# Substitutions in a minibinder modelled against CcmA

The binder covered a largely helical surface of CcmA, a heme ABC transporter ATP-binding protein from Gammaproteobacteria. The surface combined exposed leucines and phenylalanines with basic side chains and loop backbone. The starting design, a 77-residue helical minibinder, met it mainly through its first and third helices.

Target sequence: MTAFVGSAELRAESLCYEINDKFILNDISLSVKAGEVLFIEGSNGSGKTTLLRILSGLMQADEGEVYWNDNSLADDRVEFNQQLTYIGHASGIKPELTTTENLHFFSSLSGLPRQQDITDAVHWSGLKELSESPGRHLSFGQQRRIALTRLMIEPARLWILDEPFSGLDSKMIDDLQAHFIRHVNDGGLLILTSHQQIALDEVNTQCIHLG

Starting binder sequence: MEEILGELRFLNGMLDLDPDEIAEKVKEFLKELEELKEELEEYKKTAKGEMAEYIEFLIEFVEIMEKEFEEIYEASQ

Modelled complex:
Amino acid sequence: MTAFVGSAELRAESLCYEINDKFILNDISLSVKAGEVLFIEGSNGSGKTTLLRILSGLMQADEGEVYWNDNSLADDRVEFNQQLTYIGHASGIKPELTTTENLHFFSSLSGLPRQQDITDAVHWSGLKELSESPGRHLSFGQQRRIALTRLMIEPARLWILDEPFSGLDSKMIDDLQAHFIRHVNDGGLLILTSHQQIALDEVNTQCIHLG
Amino acid sequence: MEEILGELRFLNGMLDLDPDEIAEKVKEFLKELEELKEELEEYKKTAKGEMAEYIEFLIEFVEIMEKEFEEIYEASQ
Repeated sequence: MTAFVGSAELRAESLCYEINDKFILNDISLSVKAGEVLFIEGSNGSGKTTLLRILSGLMQADEGEVYWNDNSLADDRVEFNQQLTYIGHASGIKPELTTTENLHFFSSLSGLPRQQDITDAVHWSGLKELSESPGRHLSFGQQRRIALTRLMIEPARLWILDEPFSGLDSKMIDDLQAHFIRHVNDGGLLILTSHQQIALDEVNTQCIHLG
Repeated sequence: MEEILGELRFLNGMLDLDPDEIAEKVKEFLKELEELKEELEEYKKTAKGEMAEYIEFLIEFVEIMEKEFEEIYEASQ
């Protein structure tokens, strides 16, 4: 992976979001720059997933604004969409497609894939023995592994990840943590939710607690 | 092409939202997918070999997402 060049920033100003007249997010501001990690903590229902979706441009806040490199997402998302990998709670896999077919489609969303790229993705996922299994037959953790393989495939500078360690065994967690460190050291940006104590002590880290 | 791929990833990400949250916007998403499919068909007109097959895969992906959004809309009726 070639290191990213130049500065980059995801910034949010005074975000508010309500559901049923109850504030889920109330006046949230943050900034994440190239080479930085932001952890978002809080209890279930504190608005962590909602905040990630707003920062990804998938939801609109009731008040406030999100900026990528000083351009509001409300005005122009084209560059932002190219620079973002968002992995939410849903795996994003297609249940009627096999493991290999799902990884082929994700690889195809990053340009014309080589056969080796698909082979490497299957290896990284750890699902070679299930390569011909339909997605609907995979466990939550197995579907999660497929989704996280996008982090090995996509060239996005900004990663926004909802509980990326959930459902993974210890080896996969170790591999993912090492990959996060490489991404950030290469000038990437990382925003994630997690209940785990971070193993990213040598990178610039921020924490926001919701609720 | 990179713009098309970014938009497809964004629209695929919309499927992470709860159906109630996106049901009102499904017609907009389907229109965006139709526009992307039209752009891909234009690329296909001059594509050969591996590139033509690649564009066909992308069109299949659009069609899968169209079905997923259509199901959300139908369930909301």

All structures and outcomes were computed, and none was tested by experiment. Each mutant was made from the current lead, initially the starting design. Substituted residues belong to the binder, and their contact partners to the target.

1. The first mutant changed glutamate 7 to tyrosine and phenylalanine 57 to leucine. Glu7 had hydrogen-bonded to target Asn81, and Phe57 had rested on His104 and Phe105. The mutant was predicted to bind about as well as the current lead, which was retained. Tyr7 only grazed Asn81 and Leu57 kept just His104, suggesting that the lost contacts were dispensable.

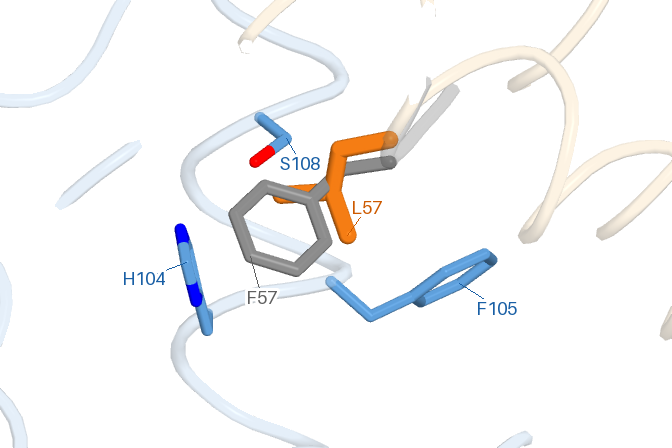
Phenylalanine 57 to leucine near target His104, Phe105 and Ser108, with the old side chain gray, the new one orange and target residues blue. Throughout, dashed lines are the polar contacts of just the one model drawn; the text follows the consensus of the predictions, so the two can differ.

2. Leucine 5 to valine, phenylalanine 57 to methionine and isoleucine 64 to threonine came next. Leu5 had contacted target Leu109 and Ser110, Phe57 His104 and Phe105, and Ile64 Lys94. Predicted binding was weaker. Val5 lost Ser110 and Met57 lost Phe105, while Thr64 still met Lys94. The smaller side chains probably buried less nonpolar surface.

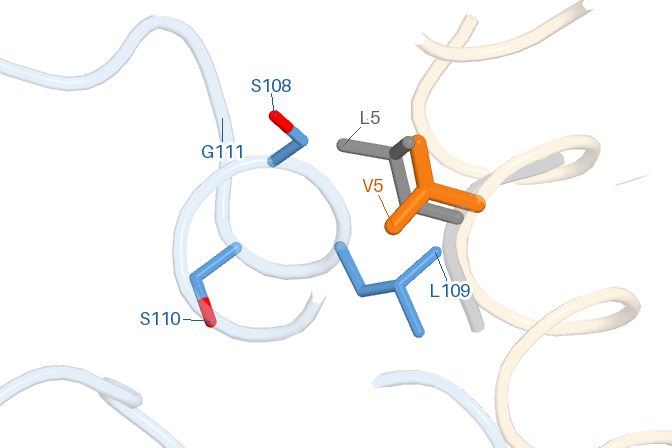
Leucine 5 to valine beside target Leu109 and Ser110.

3. Glutamate 2 to lysine was paired with leucine 17 to alanine. Glu2 had brushed target Gln82, and Leu17, in a loop, had lain against Arg53, Leu58 and Met59. The model indicated a weaker interface. Lys2 packed against Gln82 and bonded to it through its backbone, but Ala17 scarcely reached Arg53, and binder Asp16 lost its salt bridge there. Uncovering the nonpolar patch may have outweighed the gain.

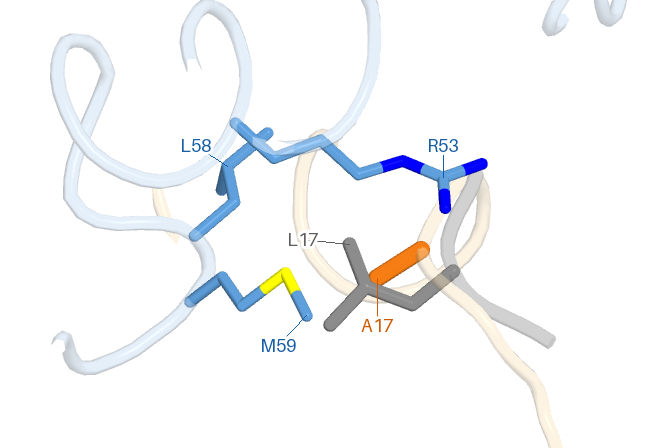
Leucine 17 to alanine near target Arg53, Leu58 and Met59.

4. This mutant combined arginine 9 to tyrosine, asparagine 12 to tyrosine and tyrosine 54 to valine. Arg9 had hydrogen-bonded to the target's Leu109 backbone and Asn12 to Lys94. Tyr54 had lain along Ser108, Gly111, Leu112 and Pro113, bonding to the backbone. The set hurt predicted binding greatly. Tyr9 reached Tyr86 and Arg150, and Tyr12 reached Gly92 and Phe106, but Val54 lost the backbone bonds. That loss, or the added bulk in helix 1, could have been responsible.

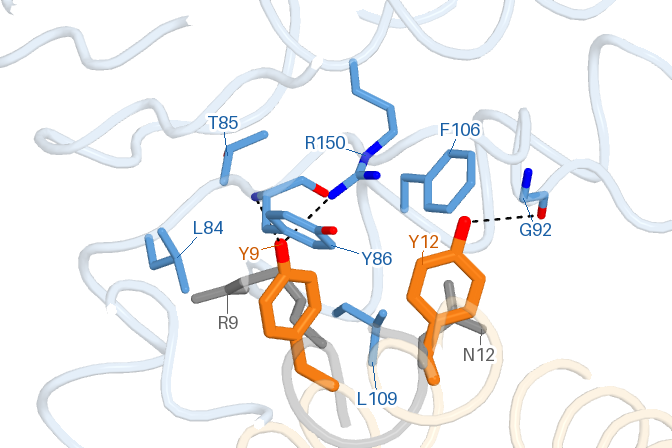
Arginine 9 to tyrosine and asparagine 12 to tyrosine among target Leu84, Tyr86, Gly92, Phe106 and Arg150.

5. The substitutions were glutamate 21 to arginine and phenylalanine 57 to histidine. Glu21 had formed a salt bridge with target Arg53, and Phe57 had contacted His104 and Phe105. The predicted outcome was little change, and the current lead stood. Arg21 sat near the like-charged Arg53 but hydrogen-bonded to target Tyr17, perhaps in compensation. His57 kept only His104.

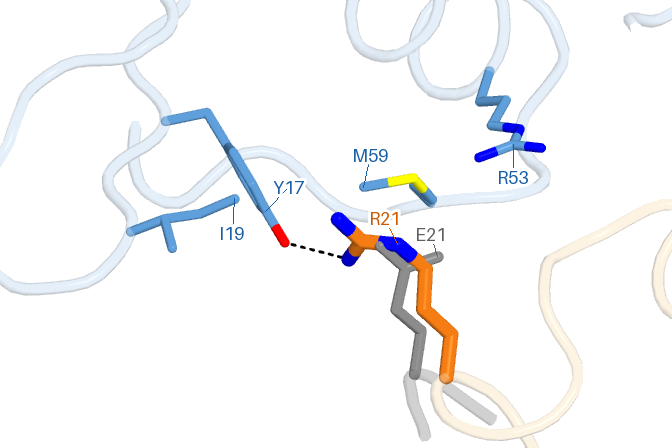
Glutamate 21 to arginine near target Tyr17 and Arg53.

6. Asparagine 12 to glutamine accompanied aspartate 16 to asparagine. Asn12 had bonded to target Lys94. Asp16 had made a salt bridge with Arg53 and hydrogen bonds to Tyr86 and the His89 and Ala90 backbone. The model suggested higher affinity, and this mutant became the current lead. Gln12 kept Lys94, bonded to the Gly92 backbone and packed against Phe105, Phe106 and Leu109. Asn16 gave up the salt bridge and bonded to the Ala90 and Gly92 backbone, while binder Arg9 gained bonds to Leu84 and Ser110. Glutamine's extra methylene plausibly improved packing, although neither substitution was tested alone.

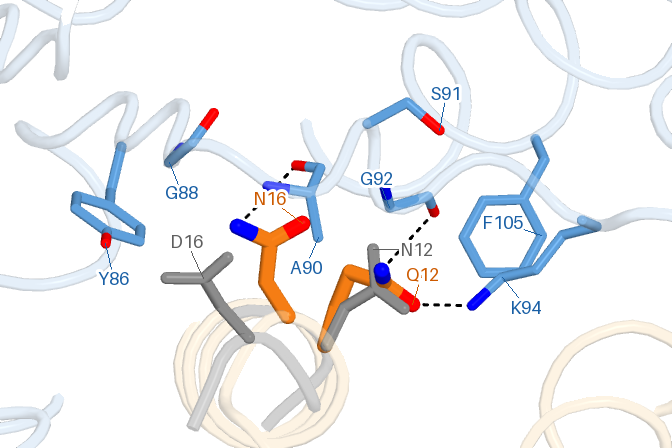
Asparagine 12 to glutamine and aspartate 16 to asparagine beside target Tyr86, Ala90, Gly92, Lys94 and Phe105.

7. Arginine 9 to valine, glutamate 50 to glutamine and phenylalanine 61 to serine were introduced together. Arg9 had bonded to Ser110 and the Asn81 and Leu84 backbone of the target and paired with Glu154. Glu50 had touched Leu112, and Phe61 had covered His104, Phe105 and Ser108. This binder was predicted to hold far less well than the current lead. It adopted a different pose, with Val9 on Tyr86, Gln50 at Glu18 and Asn20, and Ser61 at Arg77. Removing large side chains from both helices probably destabilized the earlier placement.

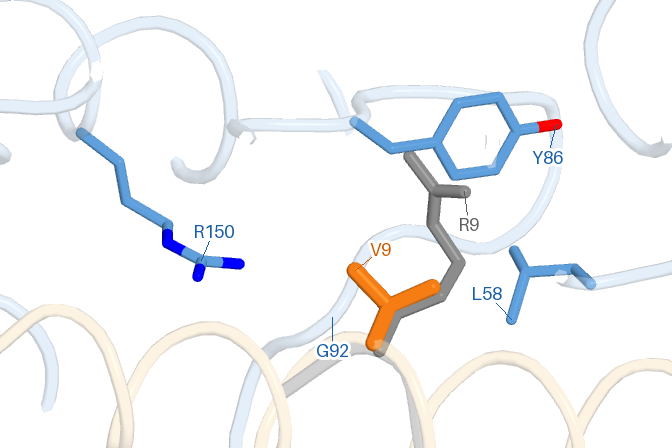
Arginine 9 to valine near target Leu58, Tyr86, Gly92 and Arg150, with the earlier binder superposed on the mutant's pose.

8. The next mutant carried glutamate 2 to arginine, leucine 15 to aspartate and phenylalanine 61 to leucine. The Glu2 backbone had bonded to target Gln82, Leu15 had grazed Lys94, and Phe61 had covered His104, Phe105 and Ser108. Computed binding was much weaker. No reliable pose emerged, so contacts could not explain the result. Loss of the ring at position 61 was one possible cause.

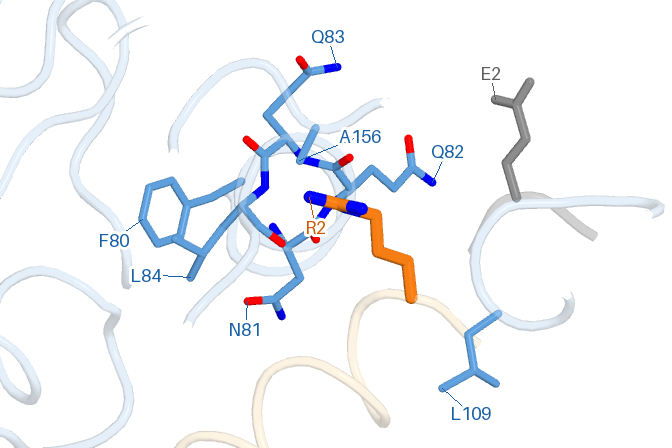
Glutamate 2 to arginine near target Asn81, Gln82 and Gln83, with the mutant superposed on the earlier pose.

9. Arginine 9 to glutamine was combined with leucine 58 to tyrosine and glutamate 68 to methionine. Arg9 had held its polar network, including target Glu154, while Leu58 had touched Ser108 and Glu68 had paired with Lys94. The modelled interface was greatly weakened. The binder could not be placed with confidence. Neutral residues at 9 and 68 could not form the former salt bridges, which may have contributed.

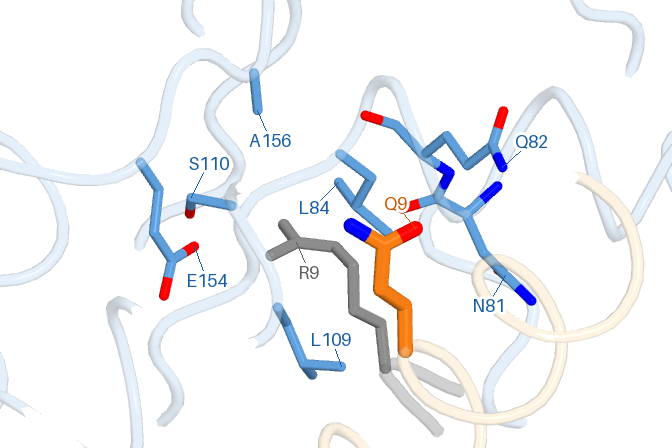
Arginine 9 to glutamine near target Asn81, Leu84, Ser110 and Glu154.

10. Glycine 6 to asparagine came with leucine 17 to tryptophan. Gly6 had lain just within reach of target Val78, Asn81 and Gln82, and Leu17 had contacted Arg53 and Leu58. The pair was very harmful to predicted binding. Asn6 met Gln82 and Trp17 added Met59, but binder Glu2, Glu3 and Arg9 lost contacts with Gln82, Val78 and the Asn81 backbone, respectively. The added bulk may have displaced helix 1.

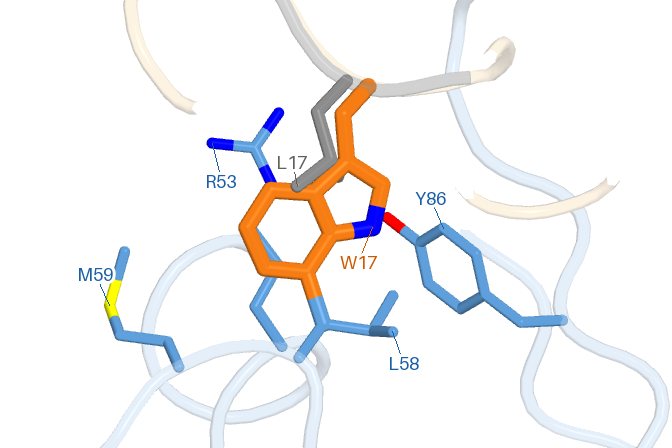
Leucine 17 to tryptophan near target Arg53, Leu58 and Met59.

11. The changes were glutamate 3 to aspartate, leucine 15 to tyrosine and leucine 17 to alanine. Glu3 had touched target Val78, Leu15 had skimmed Lys94, and Leu17 had contacted Arg53 and Leu58. The result was a predicted decline. Asp3 kept Val78 and Tyr15 added little, while Ala17 largely withdrew from its partners. A new salt bridge from binder Asp18 to Arg53 apparently did not replace that packing.

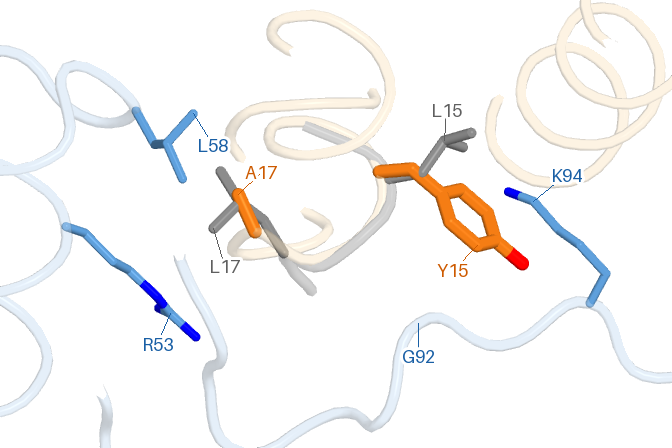
Leucine 15 to tyrosine and leucine 17 to alanine near target Arg53, Leu58, Gly92 and Lys94.

12. This mutant changed glycine 6 to phenylalanine, asparagine 16 to valine and glutamate 50 to methionine. Gly6 had faced target Val78, Asn81 and Gln82, Asn16 had bonded to the Ala90 and Gly92 backbone, and Glu50 had touched Leu112. The model suggested lower affinity. Phe6 packed against Arg77, Val78 and Asn81, but binder Glu2, Glu3 and Glu7 lost contacts. Val16 and Met50 made only glancing contact. Crowding at position 6 and valine's lack of a polar group were both plausible causes.

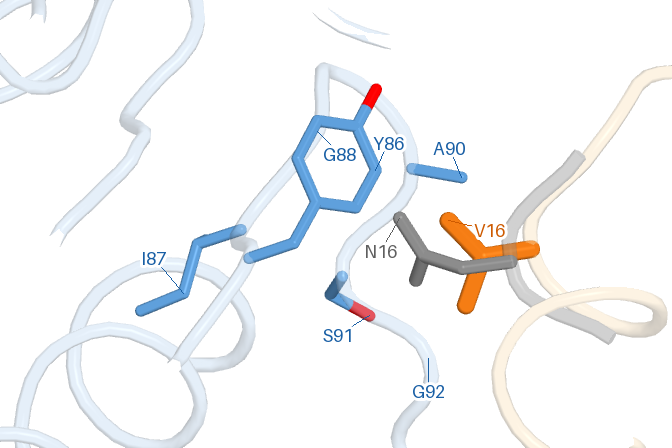
Asparagine 16 to valine beside target Tyr86, Ala90 and Gly92.

13. Methionine 14 to serine was paired with leucine 15 to glycine. Met14 had rested on target Leu58, and Leu15 had grazed Lys94. Modelled binding was far poorer than for the current lead. No dependable pose was found. Serine offers little nonpolar surface and glycine destabilizes helices, so the end of helix 1 may have lost both grip and shape.

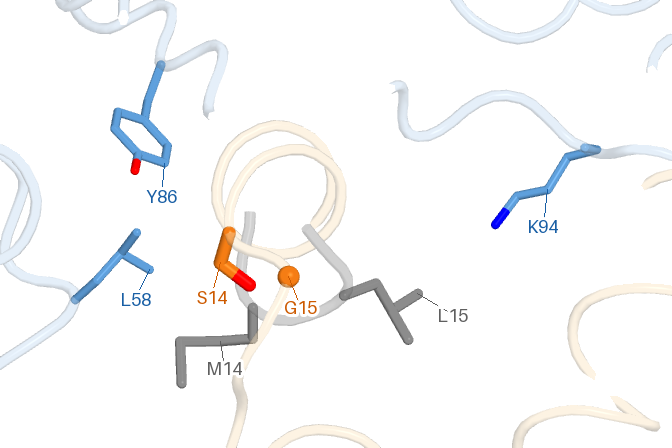
Methionine 14 to serine and leucine 15 to glycine near target Leu58, Tyr86 and Lys94.

14. Helix 3 received glutamate 50 to arginine, phenylalanine 61 to tyrosine and methionine 65 to isoleucine. Glu50 had touched target Leu112, Phe61 had covered His104, Phe105 and Ser108, and Met65 had met Phe105. Predicted binding was stronger, and this mutant became the current lead. Tyr61 kept the ring contacts and hydrogen-bonded to His104, Arg50 bonded to the Pro113 backbone, and Ile65 stayed on Phe105. Adding polar bonds while preserving the packing around Phe105 probably helped, though the contributions were not separated.

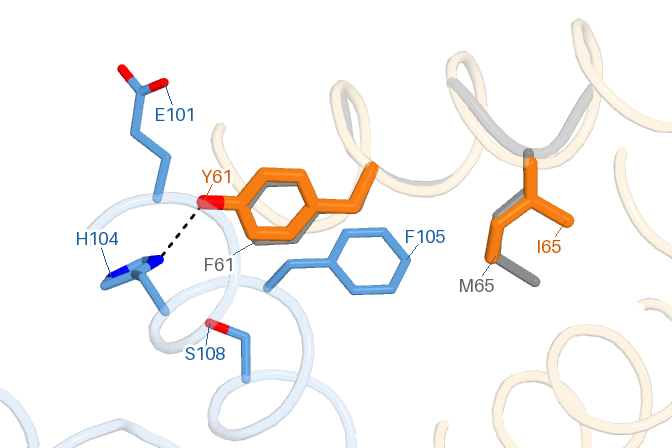
Phenylalanine 61 to tyrosine and methionine 65 to isoleucine beside target Glu101, His104, Phe105 and Ser108.

15. Leucine 17 to aspartate accompanied tyrosine 54 to isoleucine. Leu17 had lain against target Arg53, Leu58 and Met59, and Tyr54 along Ser108, Gly111, Leu112 and Pro113. The model showed a much weaker interface. The binder's position was uncertain. A carboxylate would suit Leu58 and Met59 poorly, and isoleucine could not reproduce tyrosine's hydrogen bonds.

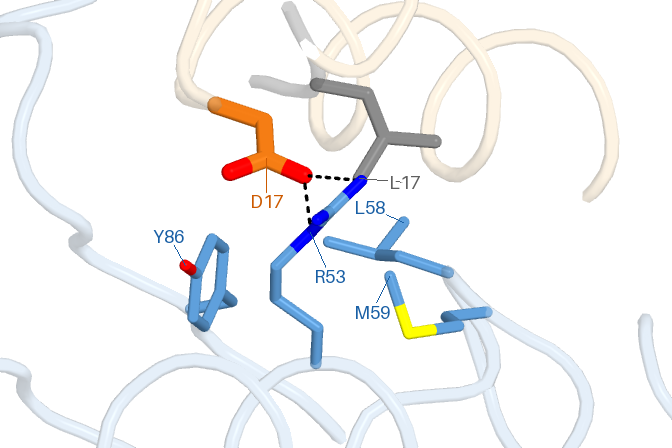
Leucine 17 to aspartate near target Arg53, Leu58 and Met59.

16. Glutamate 2 to leucine was combined with tyrosine 54 to aspartate. The Glu2 backbone had bonded to target Gln82, and Tyr54 had bonded to the Ser108 and Gly111 backbone and covered Leu112 and Pro113. The pair hurt predicted binding. Leu2 kept the backbone bond. Asp54 touched Pro113 and formed a salt bridge with Arg114, but binder Phe57 lost its contact with His104 and Tyr61 its bond to it. The ion pair evidently did not make up for the ring.

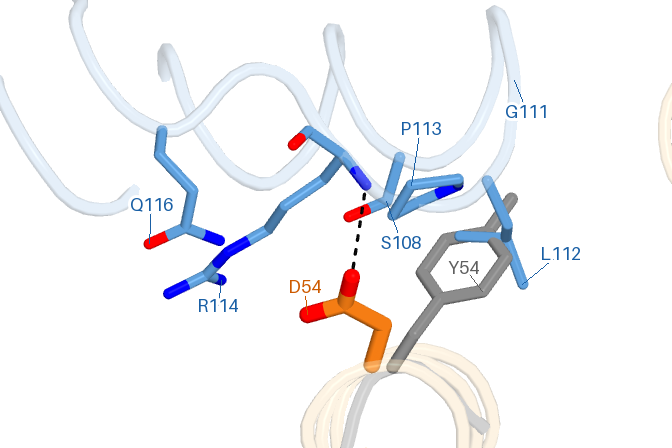
Tyrosine 54 to aspartate near target Ser108, Gly111, Pro113 and Arg114.

Mutant 14 was the best design overall, with a confidently predicted interface and better computed binding than the start. It carried Gln12, Asn16, Arg50, Tyr61 and Ile65.

Final binder sequence: MEEILGELRFLQGMLNLDPDEIAEKVKEFLKELEELKEELEEYKKTAKGRMAEYIEFLIEYVEIIEKEFEEIYEASQ

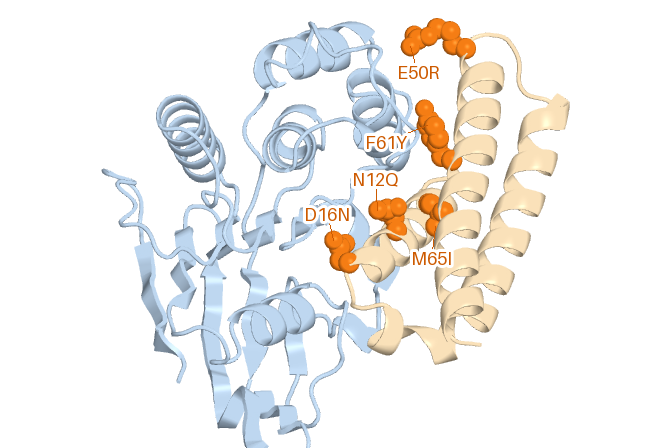
The final complex, with the target pale blue, the binder pale orange and side chains differing from the start as orange spheres.

Because every mutant combined substitutions, preferences at single positions remain inferences. In helix 1, the predictions favored arginine at binder position 9, reaching target Glu154 and nearby backbone, and glutamine at 12, bonding to Lys94 while packing against Phe105, Phe106 and Leu109. They favored a small amide at 16 and medium-sized nonpolar residues at 14 and 17 over target Leu58 and Met59. In helix 3, they favored tyrosine at 54 along the target's Ser108 to Pro113 stretch and tyrosine at 61 against His104 and Phe105, supported by Arg50, Ile65 and the salt bridge from Glu68 to target Lys94. Binder positions 7, 21 and 57 appeared tolerant. The predictions argued against replacing Arg9, Leu17 or Tyr54, removing the ring at 61, enlarging Gly6, or trimming the side chains at 14 and 15.